The target was the archaeal sulfurtransferase TusB, or possibly one domain of it. The site spanned helices and adjoining loops, with a hydrophobic patch, a stretch of accessible backbone and several charged side chains. All structures and outcomes here were computed rather than measured, each effect reflecting how a predicted interface was rated.

Target sequence: MPKSAFIILKSPQELDPTHTMKRFADSKDASAILLEDGVYQALVDGPSRKLKESAHEVLVSKEDLEARGFGPSDLKAGSAVEYADIVDCIMERTERTITV

Starting nanobody: QVQLVESGGGLVRPGGSLRLSCAASGSTFSDLSFGWYRQAPGKQRELVARITRGDLTFYADSVKGRFTISRDNAKNAVYLQMNSLKPEDTAVYYCNAIDRARGYERYWGQGTQVTVSS

Co-folded model of the target and the binder:
Amino acid sequence: MPKSAFIILKSPQELDPTHTMKRFADSKDASAILLEDGVYQALVDGPSRKLKESAHEVLVSKEDLEARGFGPSDLKAGSAVEYADIVDCIMERTERTITV
Amino acid sequence: QVQLVESGGGLVRPGGSLRLSCAASGSTFSDLSFGWYRQAPGKQRELVARITRGDLTFYADSVKGRFTISRDNAKNAVYLQMNSLKPEDTAVYYCNAIDRARGYERYWGQGTQVTVSS
């Protein structure tokens, strides 16, 4: 399966993105990119565990995380990254991008 | 501008309980997310609990299972129920609001002292 970046914009109250992720990629081929309210997926135990099982990397927008009152040390999954790191993932490490 | 007023702090023995309140005014309450932060002497301010506009909650590991954040939209108030208090919980507790409708502007209350001592 092609290496896929999944852009996740919705909170765990709105969406479980791992259903779509598993449909289109094995975990070794999946990169999760959390933007906007999608950053909440990495701040709660259950959703965070599902993401770690469904993707080999989880990139969390540092800007969106901090705008919501959290910092990198609050993450239960993934790493807080700059937009440049997200662009690198999309343009250099993956072959397609799917918005969930 | 959002104004936040905390109350409910005080002196309590270990194992006791306190309920902090934060009254919010000056904006549409439902547009706000809220948090409680605390700062002990000589330490950096740390996140204790946070609640989103949609009632999703987050807790620091040190308070999980003992503290409960809640909001009451009818009363324009946010609460922190603190149970099984420990001396390590001694700090000034600050209410925080973030207004998503106004570019994620941040507002802080004055703080309320919580002291847990024998």
């Amino acid at each position: 399966m092609p290496k896929s970046a999944f852009i996740i914009l919705k909170s765990p109250q709105e969406l479980d993105p791992t259903h779509t992720m598993k449909r289109f990629a094995d975990s070794k081929d999946a990169s999760a990119i959390l933007l906007e309210d999608g950053v909440y997926q990495a701040l709660v135990d259950g959703p965070s565990r599902k993401l770690k099982e469904s993707a080999h990397e989880v990139l969390v927008s540092k800007e969106d995380l901090e705008a919501r009152g959290f910092g990198p040390s609050d993450l239960k999954a993934g790493s807080a990254v700059e937009y440049a790191d997200i662009v690198d993932c999309i343009m250099e490490r993956t072959e397609r991008t799917i918005t969930v | 501008q959002v104004q936040l007023v905390e109350s409910g702090g005080g002196l309590v023995r270990p194992g006791g309980s306190l309920r902090l309140s934060c009254a919010a005014s000056g904006s549409t309450f439902s547009d706000l997310s809220f948090g409680w932060y605390r700062q002990a002497p000589g330490k950096q301010r740390e996140l204790v609990a946070r609640i989103t506009r949609g009632d999703l909650t987050f807790y620091a590991d040190s308070v999980k299972g003992r503290f409960t954040i809640s909001r009451d939209n009818a009363k324009n108030a946010v609460y922190l129920q603190m149970n099984s208090l420990k001396p390590e919980d001694t700090a000034v507790y600050y209410c925080n609001a973030i207004d998503r409708a106004r570019g994620y502007e941040r507002y802080w209350g004055q703080g309320t002292q919580v002291t847990v001592s024998s």

Numbering runs sequentially along each chain, not by an antibody scheme. In the starting complex, the binder's CDR2 laid T52, L56 and F58 across target P12, Q13, Y40, L43 and F70, while CDR3 gathered around target R68. Binder R106, R50 and Y37 hydrogen-bonded to the target backbone at E66, R68 and G69, respectively. Each step was made on the best design so far, called the reference, and compared with it.

## Step 1: Positions 56 and 98

Changing L to Q at position 56 and I to D at position 98 was predicted to be very damaging. In CDR2, L56 had rested against target P12, Q13 and Y40, and in CDR3, I98 had lain against target R68. The variant could not be placed reliably. Making both nonpolar contacts polar was a plausible cause, though neither change could be singled out.

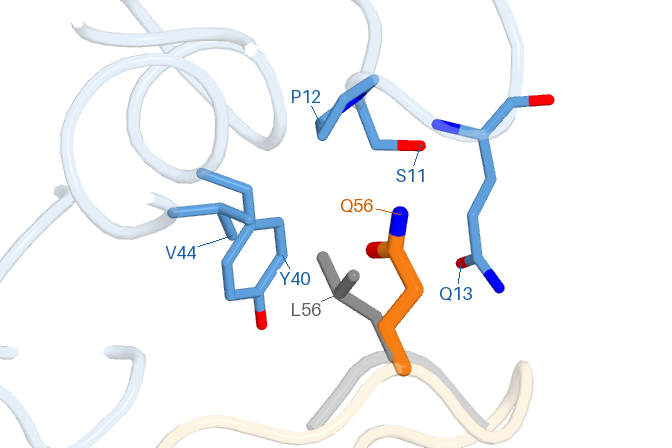
L to Q at position 56, overlaid on the reference pose, with the old side chain gray, the new one orange and target S11, P12, Q13, Y40 and V44 blue. Here and below, any dashes link polar atoms that lie close in one sampled model; the text counts only contacts that most of the models share.

## Step 2: Positions 58 and 106

With F to Y at position 58 and R to Y at position 106, the design ranked worse. F58 in CDR2 had touched target L43 and F70, while R106 in CDR3 had bonded to the backbone of target E66. No dependable pose emerged. A hydroxyl might have been unwelcome on the hydrophobic patch, but this pair alone could not show that.

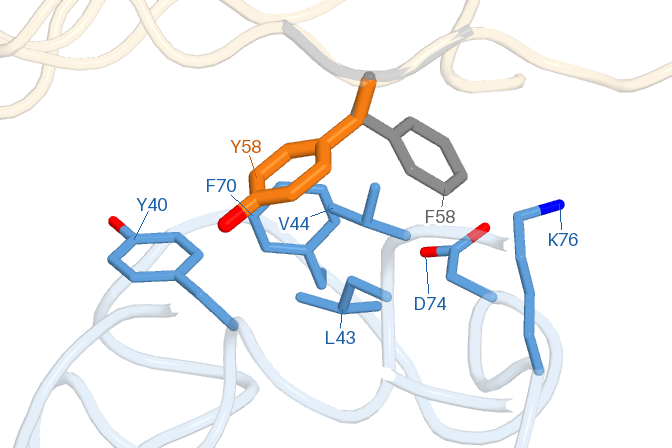
F to Y at position 58, overlaid on the reference pose, with target Y40, L43, V44 and F70.

## Step 3: Positions 58 and 106

Pairing F to Y at position 58 with R to E at position 106 ranked far worse, and the binding geometry was uncertain. Only position 106 differed from the previous variant, so glutamate appeared less suitable there than tyrosine, perhaps because it brought a negative charge near target E66.

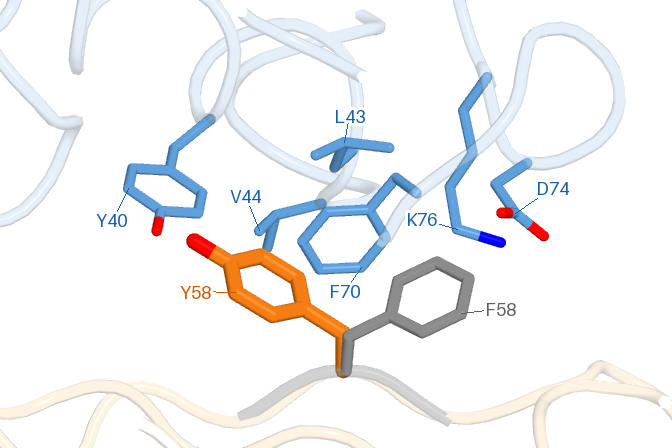
F to Y at position 58, superimposed on the reference pose beside target Y40, L43, V44 and F70.

## Step 4: Position 50

R to L at position 50 was predicted to be severely damaging. This CDR2 arginine had hydrogen-bonded to the backbone of target R68 and leaned on target G69 and F70. Leucine is shorter and has no side-chain donor, which may be why the variant found no convincing placement.

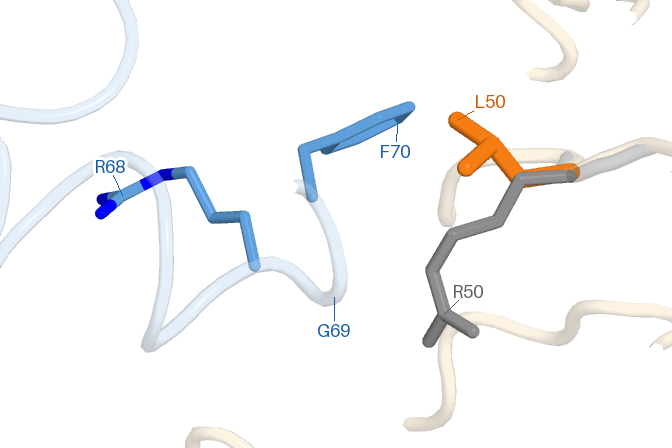
R to L at position 50, overlaid on the reference pose, with target R68, G69 and F70.

## Step 5: Positions 55 and 56

The design ranked far worse with D to F at position 55 and L to E at position 56. Binder D55 had only grazed target Q13, whereas its CDR2 neighbour L56 had covered target P12, Q13 and Y40. The new contacts were uncertain. Burying a carboxylate against proline and an aromatic ring could be costly, although the phenylalanine may also have contributed.

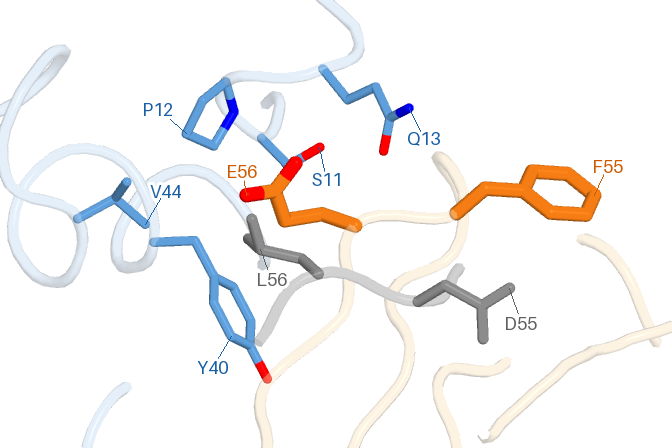
D to F at position 55 and L to E at position 56, with target P12, Q13, Y40 and V44.

## Step 6: Position 50

R to F at position 50 ranked far worse and gave no trustworthy pose. An aromatic ring could in principle have kept the contact with target F70, but like leucine it could not replace the hydrogen bond to target R68. Hydrophobic bulk alone seemed insufficient.

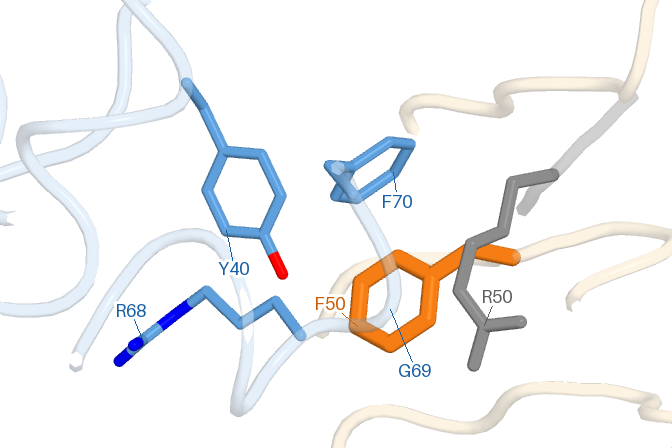
R to F at position 50, with target Y40, R68, G69 and F70.

## Step 7: Position 106

On its own, R to Y at position 106 was predicted to be advantageous. Tyrosine kept the hydrogen bond to the backbone of target E66, added one to the backbone of target G69, and settled against that glycine. Having no side chain, glycine lets a ring approach closely, which may have helped. This variant became the reference, and it implicated the tyrosine at position 58 as the liability in step 2.

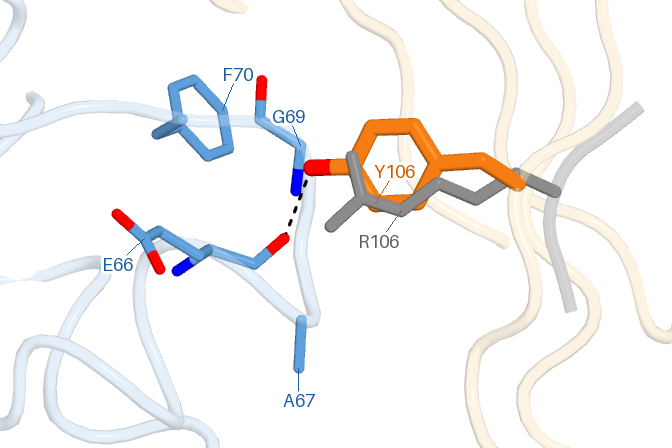
R to Y at position 106, with target E66, A67, G69 and F70.

## Step 8: Position 98

I to F at position 98 ranked far worse than the new reference. The isoleucine had sat against target R68, a residue also engaged by binder R50 and Y104. A rigid ring may have crowded this cluster, but there was no reliable pose in which to check.

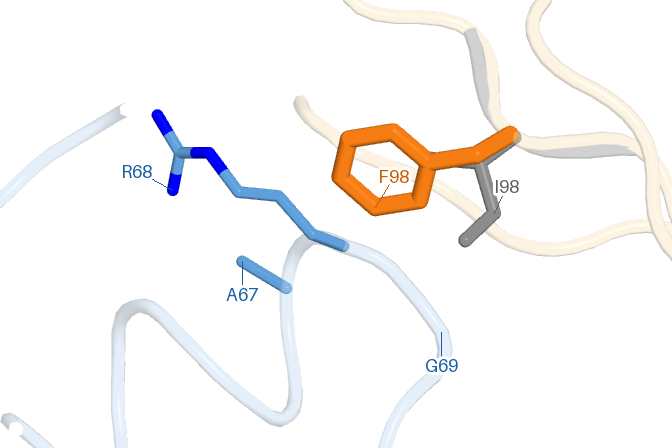
I to F at position 98, overlaid on the reference pose, with target A67, R68 and G69.

## Step 9: Position 98

Changing I to V at position 98 was predicted to be very damaging, and left the complex poorly defined. Valine is one carbon smaller and may have fallen short of target R68, though that was a thin explanation for so large an effect.

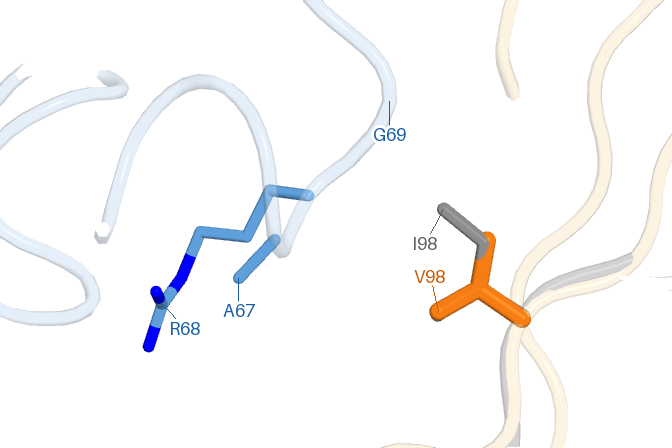
I to V at position 98, superimposed on the reference pose beside target A67, R68 and G69.

## Step 10: Position 56

L to I at position 56 ranked far worse. Leucine's fit against target P12, Q13 and Y40 gave way to an uncertain arrangement. The two isomers have much the same size and hydrophobicity, so shape probably mattered: isoleucine branches closer to the backbone.

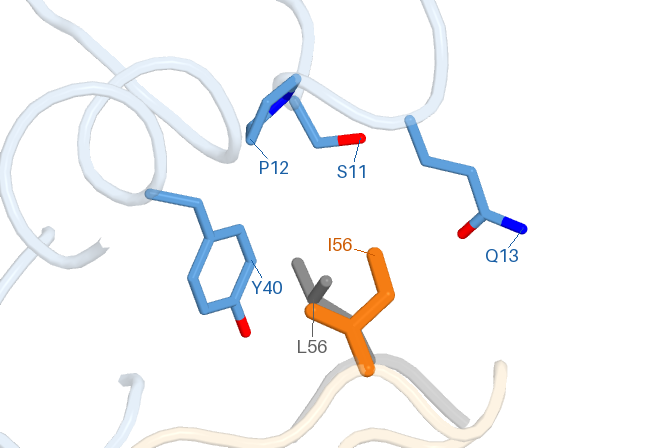
L to I at position 56, with target S11, P12, Q13 and Y40.

## Step 11: Position 50

R to L at position 50, now alongside binder Y106, was again predicted to be severely damaging. The variant had no credible pose. Whatever the tyrosine had added apparently could not make up for removing arginine's bond to the backbone of target R68.

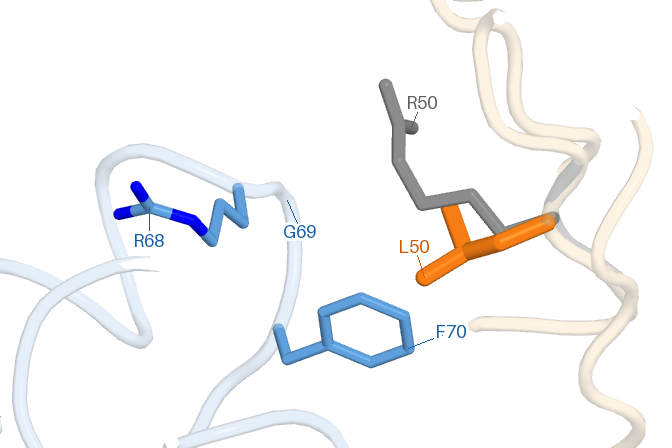
R to L at position 50, laid onto the reference pose, with target R68, G69 and F70.

## Step 12: Position 58

With F to I at position 58, the design ranked far worse. In the reference, the ring reached target Y40, L43, V44 and F70. Isoleucine's contacts could not be established, but a smaller, branched side chain would probably struggle to span that broad hydrophobic surface.

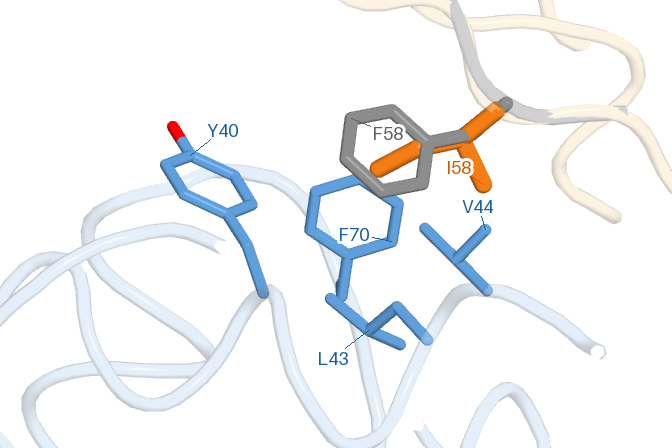
F to I at position 58, overlaid on the reference pose, with target Y40, L43, V44 and F70.

## Step 13: Positions 53 and 105

Together, R to E at position 53 and E to Q at position 105 ranked better, and both were carried forward. Neither position, in CDR2 and CDR3 respectively, touched the target consistently before or after. Elsewhere, binder R50 lost its contact with target G69. The contacts did not explain the gain, and neither change could be credited separately.

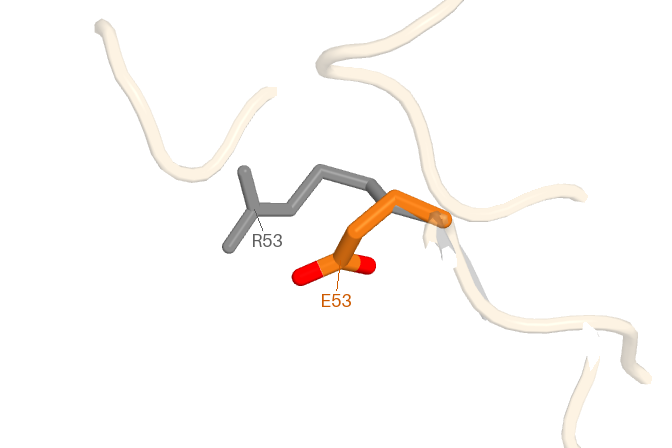
R to E at position 53, with no target residue near enough to be drawn.

## Step 14: Positions 50 and 104

R to M at position 50 with Y to W at position 104 was predicted to be highly damaging. Binder R50 had bonded to the backbone of target R68 and touched target F70. In CDR3, Y104 had lain against target A67 and R68, hydrogen-bonding to the latter. The variant could not be positioned with confidence. Losing both the guanidinium and the hydroxyl may have loosened the hold on target R68, in unknown shares.

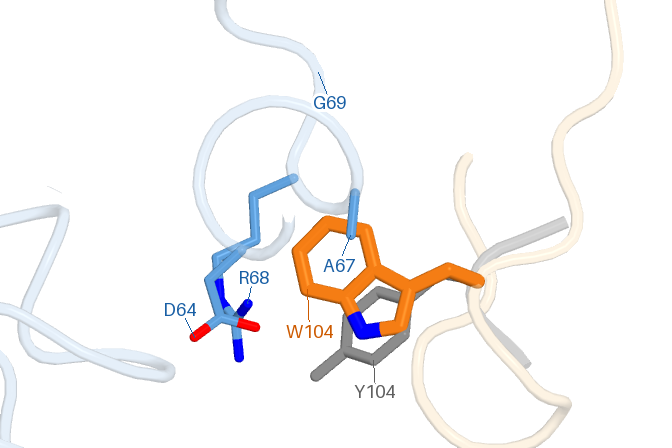
Y to W at position 104, overlaid on the reference pose, with target D64, A67, R68 and G69.

## Step 15: Position 106

Y to K at position 106 ranked better and became the reference. Tyrosine had bonded to the target backbone at E66 and G69, and lysine kept only the bond to E66, so the contacts alone did not account for the result. A positive charge near that glutamate might have helped, yet the original arginine was also positive and had ranked below tyrosine. Lysine's shape, or the intervening changes at positions 53 and 105, may have mattered.

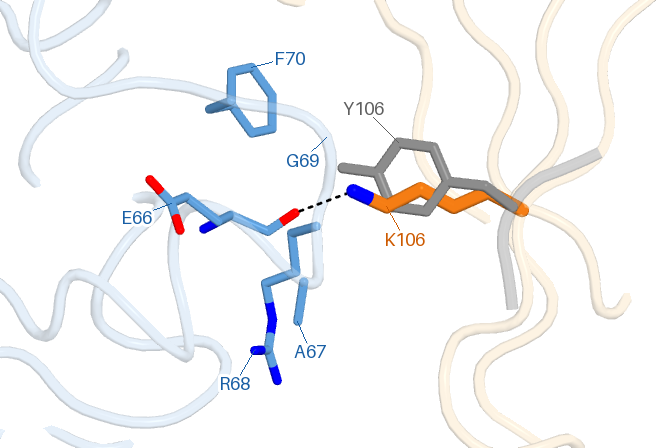
Y to K at position 106, with target E66, A67, R68, G69 and F70.

## Step 16: Position 98

I to V at position 98 was this time predicted to be tolerated, ranking about level with the reference. Valine gave up the contact with target R68 and only brushed target A67, while framework L47 gained a contact with target D74. The contrast with step 9 suggested that the cost of shortening this side chain depended on the rest of the binder. Isoleucine was retained.

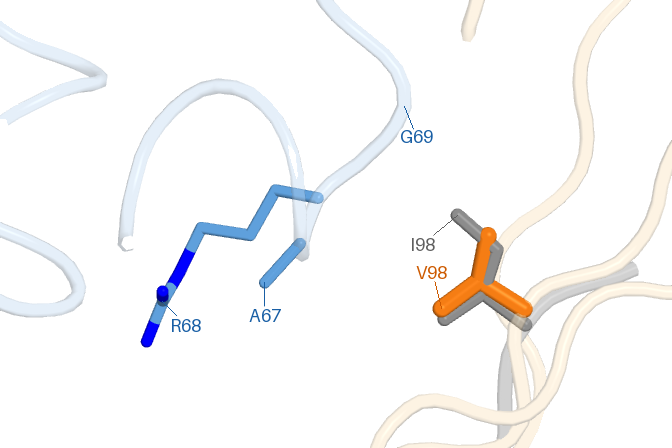
I to V at position 98, with target A67, R68 and G69.

## Step 17: Position 55

D to E at position 55 left the ranking essentially unchanged. Both side chains merely skimmed target Q13, so a longer residue of the same charge presumably had little to gain or disturb at this edge. The reference kept aspartate.

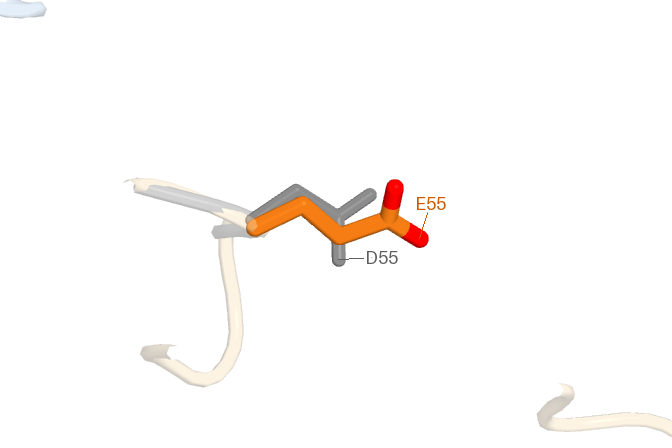
D to E at position 55, with no target residue near enough to be drawn.

## Step 18: Position 98

The change of I to Y at position 98 ranked far worse. Tyrosine lay against target A67 and G69 instead of R68, and binder K106 lost its hydrogen bond to the backbone of target E66. Taken with the phenylalanine result, this suggested that an aromatic ring here was too bulky to leave its neighbours undisturbed.

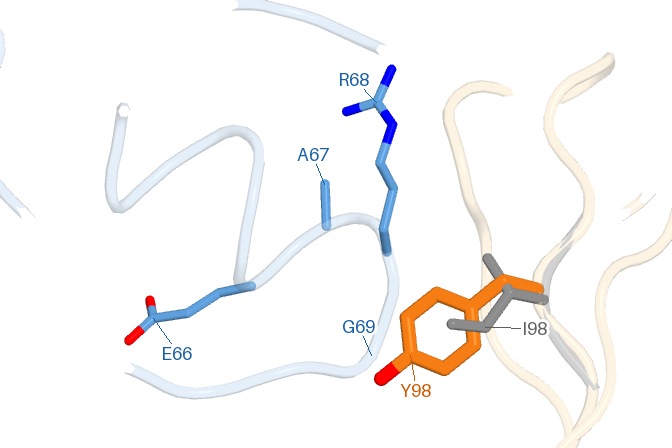
I to Y at position 98, with target E66, A67, R68 and G69.

## Step 19: Position 52

T to Y at position 52 was predicted to be very damaging. Both residues contacted target Y40, but with tyrosine present, binder L56 no longer reached target P12. The larger side chain may have displaced this part of CDR2 without finding a new partner in return.

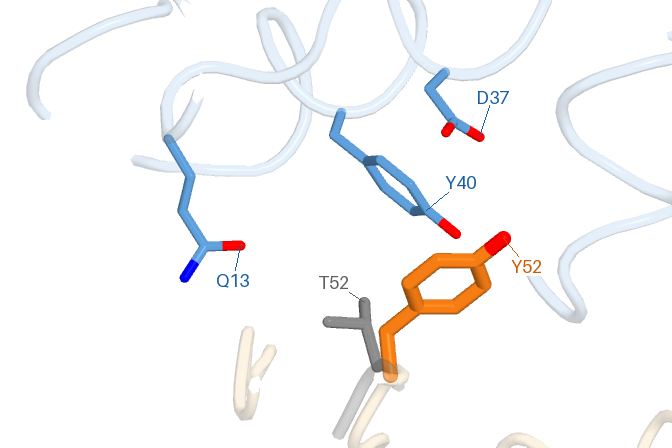
T to Y at position 52, with target Q13, D37 and Y40.

## The resulting design

The best design was the one from step 15, which ranked far better than the start. It carried R to E at position 53, E to Q at position 105 and, by way of tyrosine, R to K at position 106. Its interface was predicted with confidence.

Final nanobody: QVQLVESGGGLVRPGGSLRLSCAASGSTFSDLSFGWYRQAPGKQRELVARITEGDLTFYADSVKGRFTISRDNAKNAVYLQMNSLKPEDTAVYYCNAIDRARGYQKYWGQGTQVTVSS

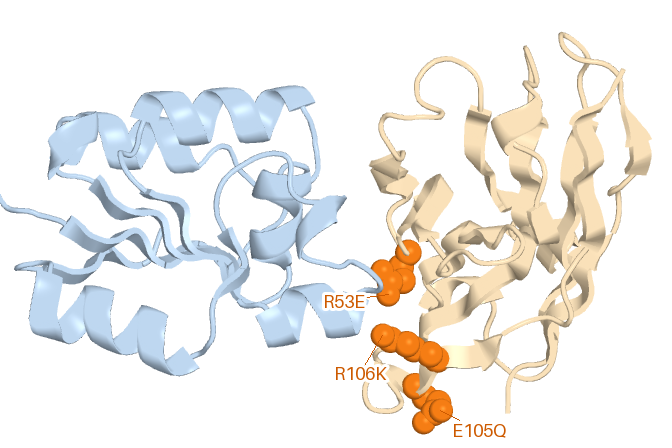
The whole final complex, with the target pale blue, the binder pale orange and the side chains that differ from the start as orange spheres.

## What the target wanted from a binder

On the hydrophobic patch, the predictions favored phenylalanine at binder position 58, across target Y40, L43, V44 and F70, and leucine at 56, against target P12, Q13 and Y40, with a compact threonine at 52. Around target R68 they favored arginine at 50 for its backbone hydrogen bond, and a modest aliphatic residue at 98, where isoleucine was more dependable than valine. Binder Y104 also engaged that arginine, but was never changed alone. Position 106 did best with a donor to the backbone of target E66, ultimately lysine, in a design that also carried the favored noncontacting pair E53 and Q105.

Framework Y37 and L47 met target G69 and F70, and binder D61, K64 and R100 formed salt bridges with target K76, D45 and D37, respectively. These positions were never varied, so their importance remained untested.

The predictions argued against hydrophobic replacements at 50, aromatic bulk at 52 or 98, isoleucine at 56 or 58, and tyrosine at 58. Polar residues at 56 and acidic ones at 98 or 106 also looked unfavorable, though only in paired changes. Overall, they favored preserving the shapes of the central side chains and adjusting position 106 and residues outside the contact surface.